Engineer: The target is a YbaB/EbfC family nucleoid-associated protein from Nonomuraea: MSDFYPEDLERITARAEEMLVHVERLKGEIDVVVGRGEAADGQVRVTAAASGRLMDVTLAPRALRLDAQKLAEAVLRAAQEAHDDAARQVDTIMAGPGTRQDDLDDERFAGLMEAFEASMDEQLQALEERHRHAP

The starting design is a 67-residue minibinder: SELDEILANIEETAGIVARAVEVTAEIVERRPPGENRDEAQRNLERGRRFLARREELLAEGARERAR

Folding the sequences together gives this model.
Amino acid sequence: MSDFYPEDLERITARAEEMLVHVERLKGEIDVVVGRGEAADGQVRVTAAASGRLMDVTLAPRALRLDAQKLAEAVLRAAQEAHDDAARQVDTIMAGPGTRQDDLDDERFAGLMEAFEASMDEQLQALEERHRHAP
Amino acid sequence: SELDEILANIEETAGIVARAVEVTAEIVERRPPGENRDEAQRNLERGRRFLARREELLAEGARERAR
Repeated sequence: MSDFYPEDLERITARAEEMLVHVERLKGEIDVVVGRGEAADGQVRVTAAASGRLMDVTLAPRALRLDAQKLAEAVLRAAQEAHDDAARQVDTIMAGPGTRQDDLDDERFAGLMEAFEASMDEQLQALEERHRHAP
Repeated sequence: SELDEILANIEETAGIVARAVEVTAEIVERRPPGENRDEAQRNLERGRRFLARREELLAEGARERAR
């Protein structure tokens, strides 16, 4: 590249800002995810965060009529469902408006990083060439 | 001042990229292991490499100014 234009840098900066807005929006949507699971006919309910961390376990009074092993199995089942539900919500957020092509959020990020890398390499080369010829 | 302008633009862009890498790392940490997570991890490494090269460039510019 023989030409270096300030407007090229402004275009790259604008693409970086667009990407930043996008990833911050995704983070905000992921931060408020609550996965839910139930077992024992709704007598055991569990919630989980996007990370998989369990947030709450609620037992209806009738759940205490289960023997200990059955109650433990119900809690585990509800927790697994809550975790899976949170994961499904995260997958939906990451996929965008409901298509398989929405894995493109990762490809879009990769494409932008590739463009940044190429542009910055070009600018580094231009600066290094000026430094080399400046003496 | 052409050098000053180039360095200022690089610093601005690097700041935005650094923030995007930080946020993306938090998102990746919450994803289950798999192909999508691995791809996102590779993209983070690209961003980190860019930031490291930019630091070298800024240091070179600072040395040039000191002459």

What does the site look like?

Analyst: It is mostly helical. The target offers nonpolar residues such as Leu20, Val23, Phe109, Phe116 and Met120, along with charged ones such as Glu24, Lys27 and Arg130. The binder meets them with two helices joined by a loop. All structures and outcomes here come from computed predictions, and none reflects a measured affinity.

Engineer: What happens with Ile16→Ser, in the binder's first helix?

Analyst: The modelled interface deteriorates sharply. Ile16 rests against target Ala16, Glu17 and Leu20, whereas the serine variant cannot be placed reliably. A small polar side chain probably leaves that patch poorly covered. The starting design remains the parent sequence, the best so far, on which each replacement is made and judged.

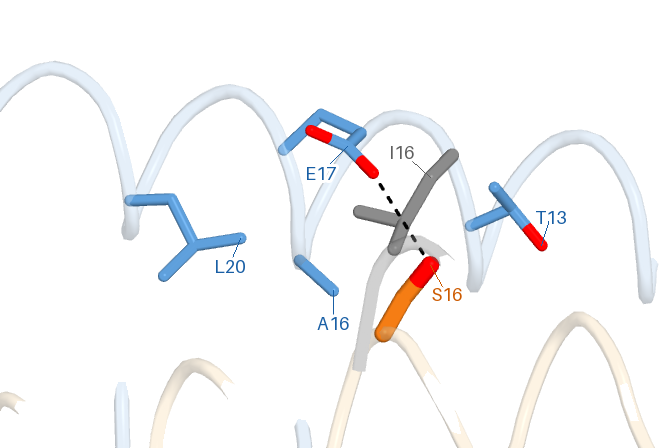
Ile16→Ser is shown near target Thr13, Ala16, Glu17 and Leu20, with the old side chain gray, the new one orange and target residues blue. Here and below, any dashes link polar atoms that lie close in one sampled model; the text counts only contacts that most of the models share.

Engineer: And Leu57→Ala, in the second helix?

Analyst: The modelled interface holds steady. Leucine lies against target Leu124 and Leu127, while alanine only grazes Leu124. That packing seems dispensable, but a replacement that brings no gain is not carried forward.

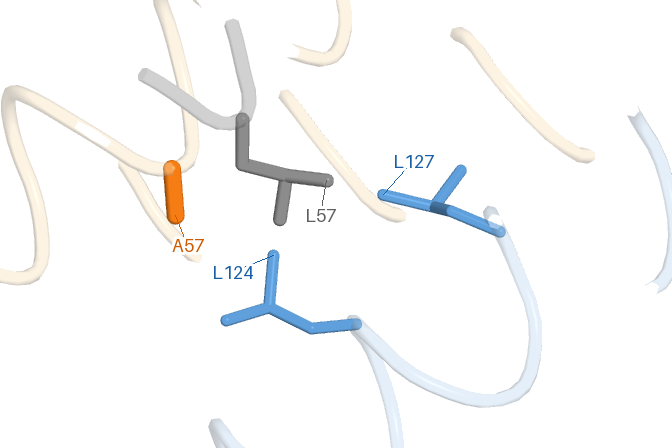
Leu57→Ala is shown beside target Leu124 and Leu127.

Engineer: Back in the first helix, what about Ile16→Asn?

Analyst: The modelled interface deteriorates, so isoleucine stays. Its packing with target Ala16, Glu17 and Leu20 gives way to an uncertain pose. Asparagine is closer to isoleucine in size than serine is, so the two rounds together suggest that this position needs nonpolar character as well as bulk.

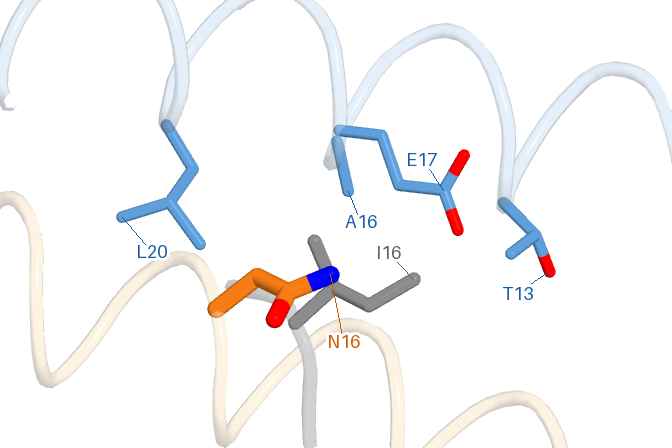
Ile16→Asn appears with target Thr13, Ala16, Glu17 and Leu20.

Engineer: How does Arg46→Lys fare in the second helix?

Analyst: It leaves the modelled interface about the same. Arginine only brushes target Ala110, Met113, Glu114 and Glu117, and lysine has no consistent partner, so little seems at stake. Elsewhere, binder Val21 gains target Phe109 while binder Leu57 loses target Leu127. Arg46 is retained.

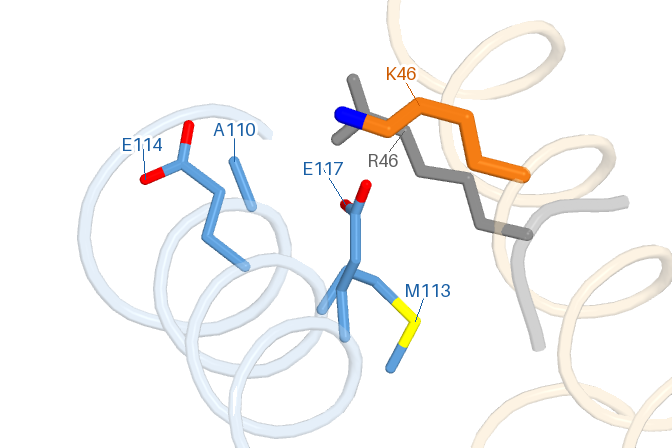
Arg46→Lys is drawn with target Ala110, Met113, Glu114 and Glu117.

Engineer: What about Asn43→Gln, a turn earlier on that helix?

Analyst: Here the modelled interface deteriorates, and Asn43 stays. Asparagine fits against target Phe109 and Ala110, but glutamine yields no dependable arrangement. Both carry an amide, so the extra methylene may be hard to accommodate, though no contact confirms that.

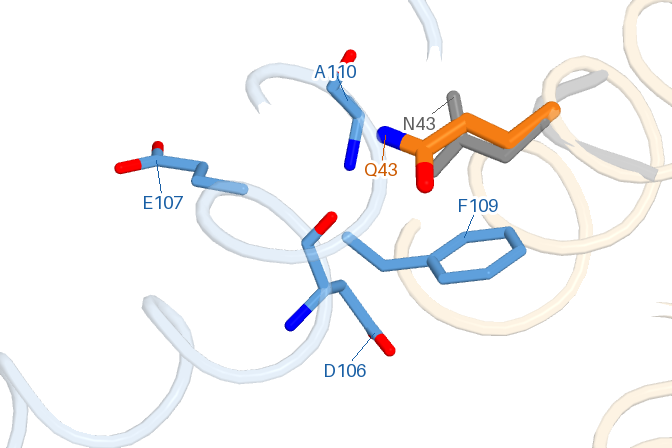
Asn43→Gln is shown near target Asp106, Glu107, Phe109 and Ala110, with the variant laid onto the earlier design's pose.

Engineer: What does Arg54→Tyr do, also in the second helix?

Analyst: The modelled interface improves. Arginine has no lasting contact with the target, while tyrosine settles against target Met120. An aromatic ring offers methionine a broad, largely nonpolar face, which plausibly explains the gain. Tyr54 enters the parent sequence.

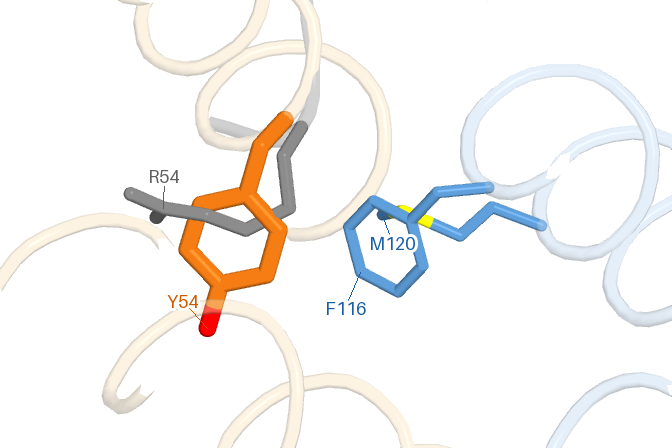
Arg54→Tyr is shown near target Phe116 and Met120, with the old binder laid onto the new pose.

Engineer: And Arg30→Ala, at the end of the first helix?

Analyst: The modelled interface is essentially unchanged. Arginine lies against target Ile30, forms a salt bridge with Asp31 and shares a backbone hydrogen bond with Ser51. Alanine merely skims target Ile30, Ala50 and Ser51. New packing between binder Ala20 and target Met19 may offset the loss. The parent sequence keeps Arg30.

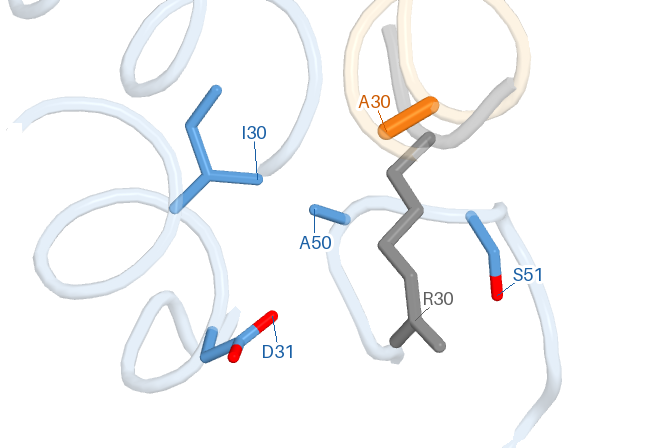
Arg30→Ala appears with target Ile30, Asp31, Ala50 and Ser51.

Engineer: What follows from Thr13→Asn, in the binder's first helix?

Analyst: The modelled interface deteriorates severely. Binder Thr13 nestles among target Leu9, Thr13 and Phe116 and hydrogen-bonds to that threonine. With asparagine, the binder's placement is uncertain. Threonine's compact pairing of a hydroxyl and a methyl probably suits this mixed surface better than an amide does, and it stays.

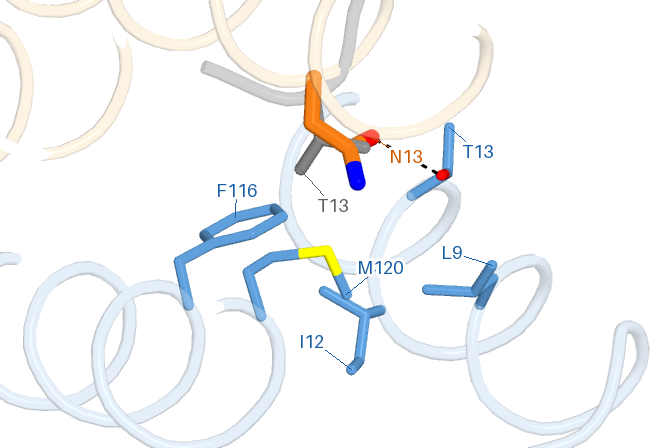
Thr13→Asn is drawn among target Leu9, Ile12, Thr13, Phe116 and Met120.

Engineer: How about Glu26→Gly, further along that helix?

Analyst: With glycine, the modelled interface deteriorates. Glu26 leans on target Lys27 and pairs with its charge, while the variant has no trustworthy pose. Glycine removes the side chain and also tends to destabilize helices, so either effect could be responsible. Glu26 remains.

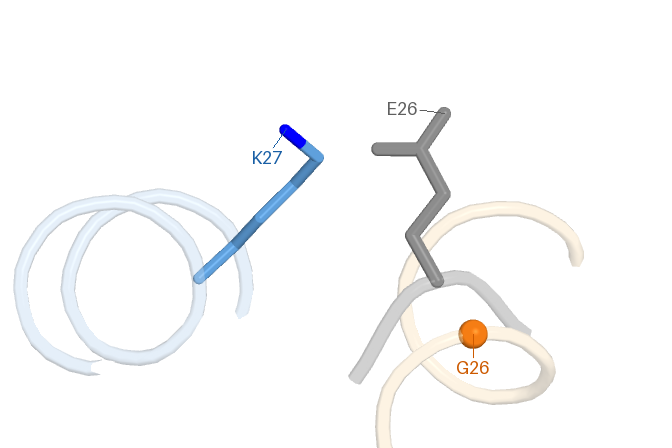
Glu26→Gly is shown beside target Lys27.

Engineer: What does Arg31→Ile do in the connecting loop?

Analyst: The modelled interface improves greatly, and Ile31 joins the parent sequence. Arginine contacts target Met94, whereas isoleucine covers both Val90 and Met94. A branched hydrocarbon likely suits this nonpolar patch better than a long charged side chain. Binder Val17 and Ala20 also gain packing with target Met19, as does binder Arg30 with target Ser51. Meanwhile binder Ile27 loses target Val23, and binder Phe50 loses target Glu117.

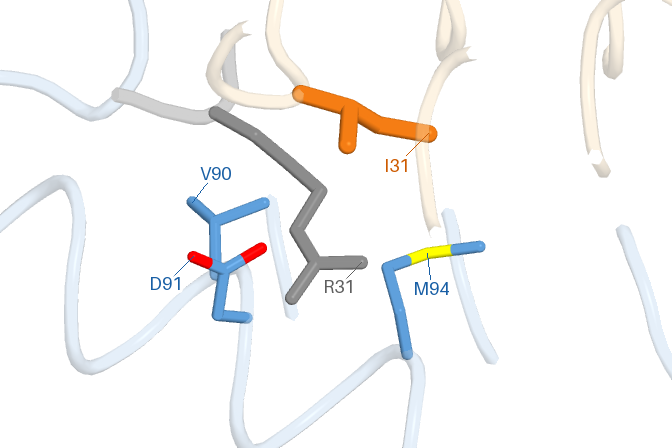
Arg31→Ile appears with target Val90, Asp91 and Met94.

Engineer: And the charge reversal Glu12→Arg, in the first helix?

Analyst: The modelled interface stays level. Glutamate sits near the like charge of target Glu17, and arginine turns that into a salt bridge. However, binder Glu2 loses its bridge to target Arg130, which may cancel the benefit. Glu12 is kept.

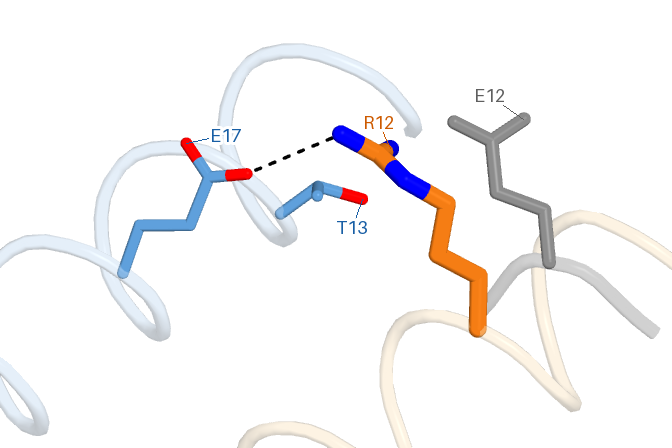
Glu12→Arg is drawn with target Thr13 and Glu17.

Engineer: What about Ile6→Val, near the start of that helix?

Analyst: It makes little difference to the modelled interface. Isoleucine touches target Tyr5, while the shorter valine has no regular partner, suggesting that this contact contributes little. The parent sequence stands.

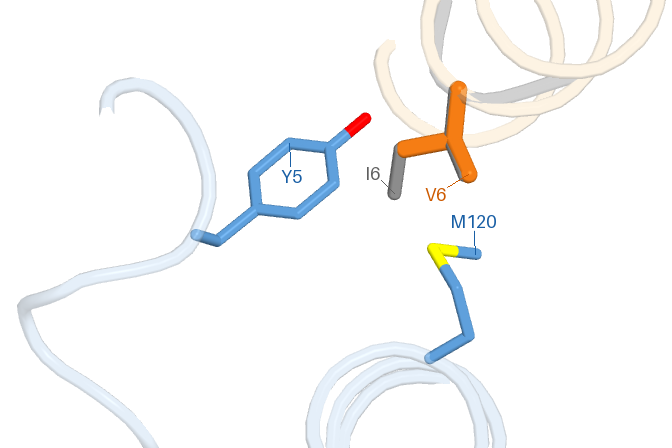
Ile6→Val is shown near target Tyr5 and Met120, with the old binder laid onto the new pose.

Engineer: And Ile6→Met at the same position?

Analyst: The modelled interface again holds steady. The flexible methionine reaches target Met120 in place of Tyr5, and binder Ala20 loses target Met19. The position appears to tolerate nonpolar side chains of different shapes, and Ile6 stays.

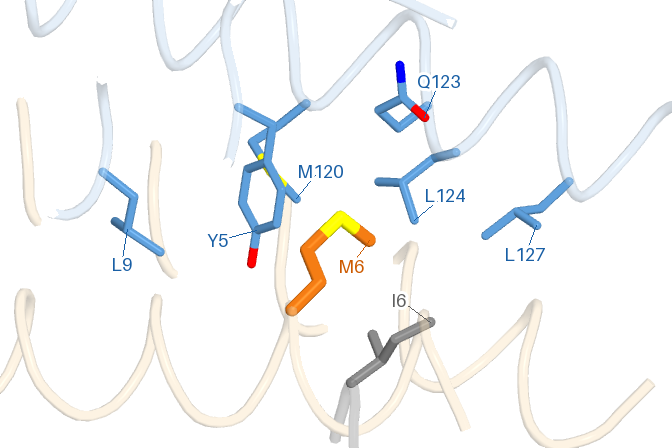
Ile6→Met appears among target Tyr5, Leu9, Met120, Gln123, Leu124 and Leu127.

Engineer: How does Gly47→Phe fare in the second helix?

Analyst: In this round the modelled interface improves. Glycine scarcely reaches target Met113, but phenylalanine lies against target Met19, Val23, Phe109 and Met113, apparently filling a vacant hydrophobic pocket. Binder Ile6 also gains target Leu127, and binder Asn9 gains hydrogen bonds to target Gln123 and the backbone of target Leu9. Binder Val17 and Ala20 lose target Met19, and Ala20 also loses target Leu20. Phe47 is carried forward.

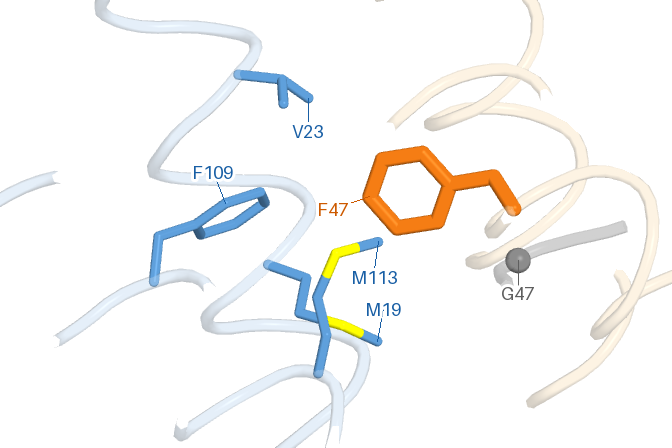
Gly47→Phe is shown with target Met19, Val23, Phe109 and Met113.

Engineer: What happens with Ile10→Val, in the first helix?

Analyst: The modelled interface is much as before, so Ile10 remains. Isoleucine rests on target Gln123, which valine only brushes. Binder Arg46 gains a salt bridge with target Glu114 and binder Leu57 gains packing with target Leu127, perhaps compensating.

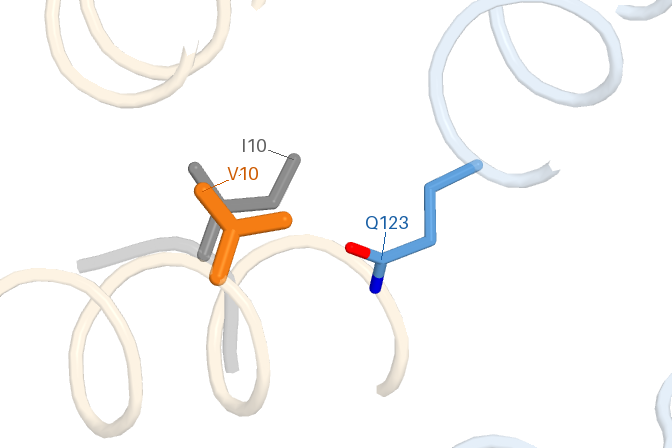
Ile10→Val is drawn beside target Gln123.

Engineer: What does Arg30→Ala do now that the parent sequence has Ile31 and Phe47?

Analyst: Once more, the modelled interface hardly changes. Alanine gives up the salt bridge with target Asp31, but also removes a positive charge near target Lys27. The backbone hydrogen bond to target Ser51, which needs no side chain, survives. Arg30 stays, though both rounds suggest that its side chain is optional.

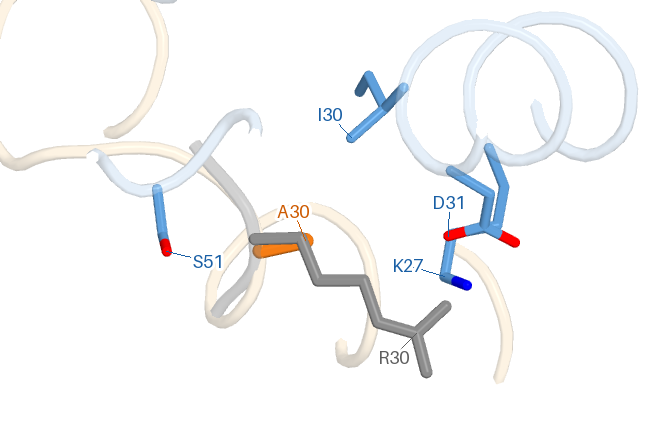
Arg30→Ala appears with target Lys27, Ile30, Asp31 and Ser51.

Engineer: And Glu2→Phe, near the binder's amino terminus?

Analyst: The modelled interface comes out about even. Glutamate lies against target Arg130 and forms a salt bridge with it, while phenylalanine meets target Phe4, Tyr5 and Pro6. This looks like a fair trade of charge pairing for ring packing, and Glu2 is retained.

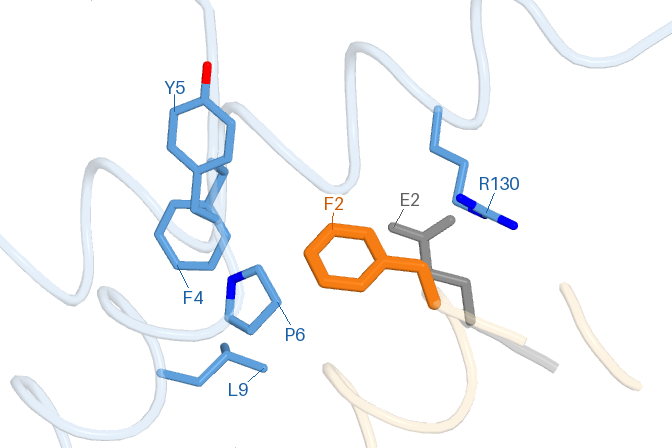
Glu2→Phe is shown among target Phe4, Tyr5, Pro6, Leu9 and Arg130.

Engineer: What about Leu3→Glu, right beside it?

Analyst: There is no real change in the modelled interface. Leucine skims target Leu127 and Arg130, whereas glutamate rests against Leu127 and hydrogen-bonds to target His131. Binder Leu57 also gains target Leu127, but binder Glu2 now sits near target Asp3, and that repulsion may offset the gains. Leu3 stays.

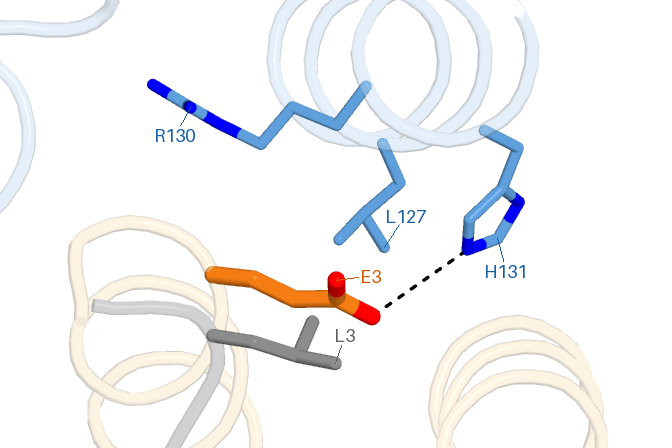
Leu3→Glu is drawn with target Leu127, Arg130 and His131.

Engineer: How does Tyr54→Met fare in the second helix?

Analyst: The modelled interface deteriorates. In the parent sequence, tyrosine now lies against target Phe116 and Met120 and hydrogen-bonds to target Gln123. Methionine keeps the packing but loses the bond. Binder Asn9 also loses its bond to Gln123, binder Ile6 loses target Leu127, and binder Phe50 loses target Met120. Tyrosine's rigid ring and hydroxyl, absent from both arginine and methionine, may help organize this region. It is kept.

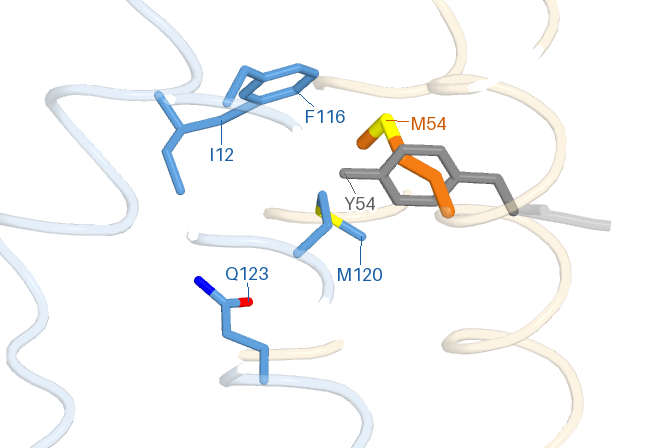
Tyr54→Met appears with target Ile12, Phe116, Met120 and Gln123.

Engineer: Which design ranks best overall?

Analyst: The one carrying Arg31→Ile, Gly47→Phe and Arg54→Tyr, whose modelled interface improves greatly on the start and is predicted with confidence. Its sequence is: SELDEILANIEETAGIVARAVEVTAEIVERIPPGENRDEAQRNLERFRRFLARYEELLAEGARERAR

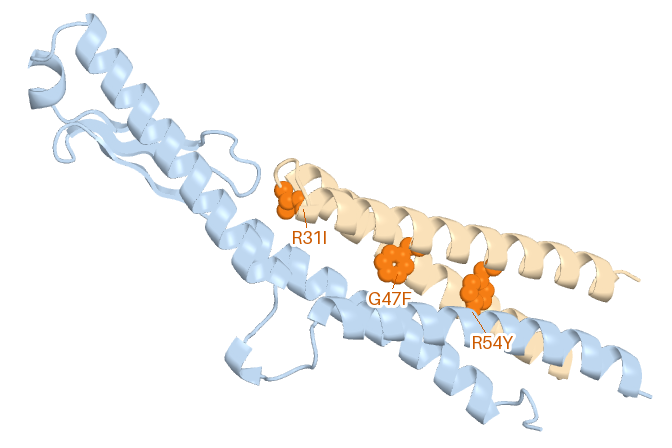
The whole final complex is shown with the target pale blue, the binder pale orange and the side chains that differ from the start as orange spheres.

Engineer: So what does this target want from a binder?

Analyst: The predictions favor well-fitted nonpolar packing supported by selected polar contacts. On the binder's first helix, that means a compact hydroxyl-bearing residue at 13, facing target Thr13 and Phe116, a substantial hydrophobic residue at 16, against target Ala16 and Leu20, and glutamate over glycine at 26, beside target Lys27. In the loop, they favor a branched hydrophobic residue at 31, next to target Val90. On the second helix, they favor phenylalanine at 47, in the pocket around target Phe109 and Met113, and tyrosine at 54, which both covers target Met120 and hydrogen-bonds to target Gln123.

They disfavor serine or asparagine at binder position 16, asparagine at 13, glutamine in place of asparagine at 43, and methionine in place of tyrosine at 54. Binder positions 2, 3, 6, 10, 12, 30, 46 and 57 tolerate the replacements tried without benefiting, even when a new salt bridge or hydrogen bond appears. The predicted gains come where a glycine or a lightly engaged arginine gives way to a side chain that fits the target's nonpolar surface.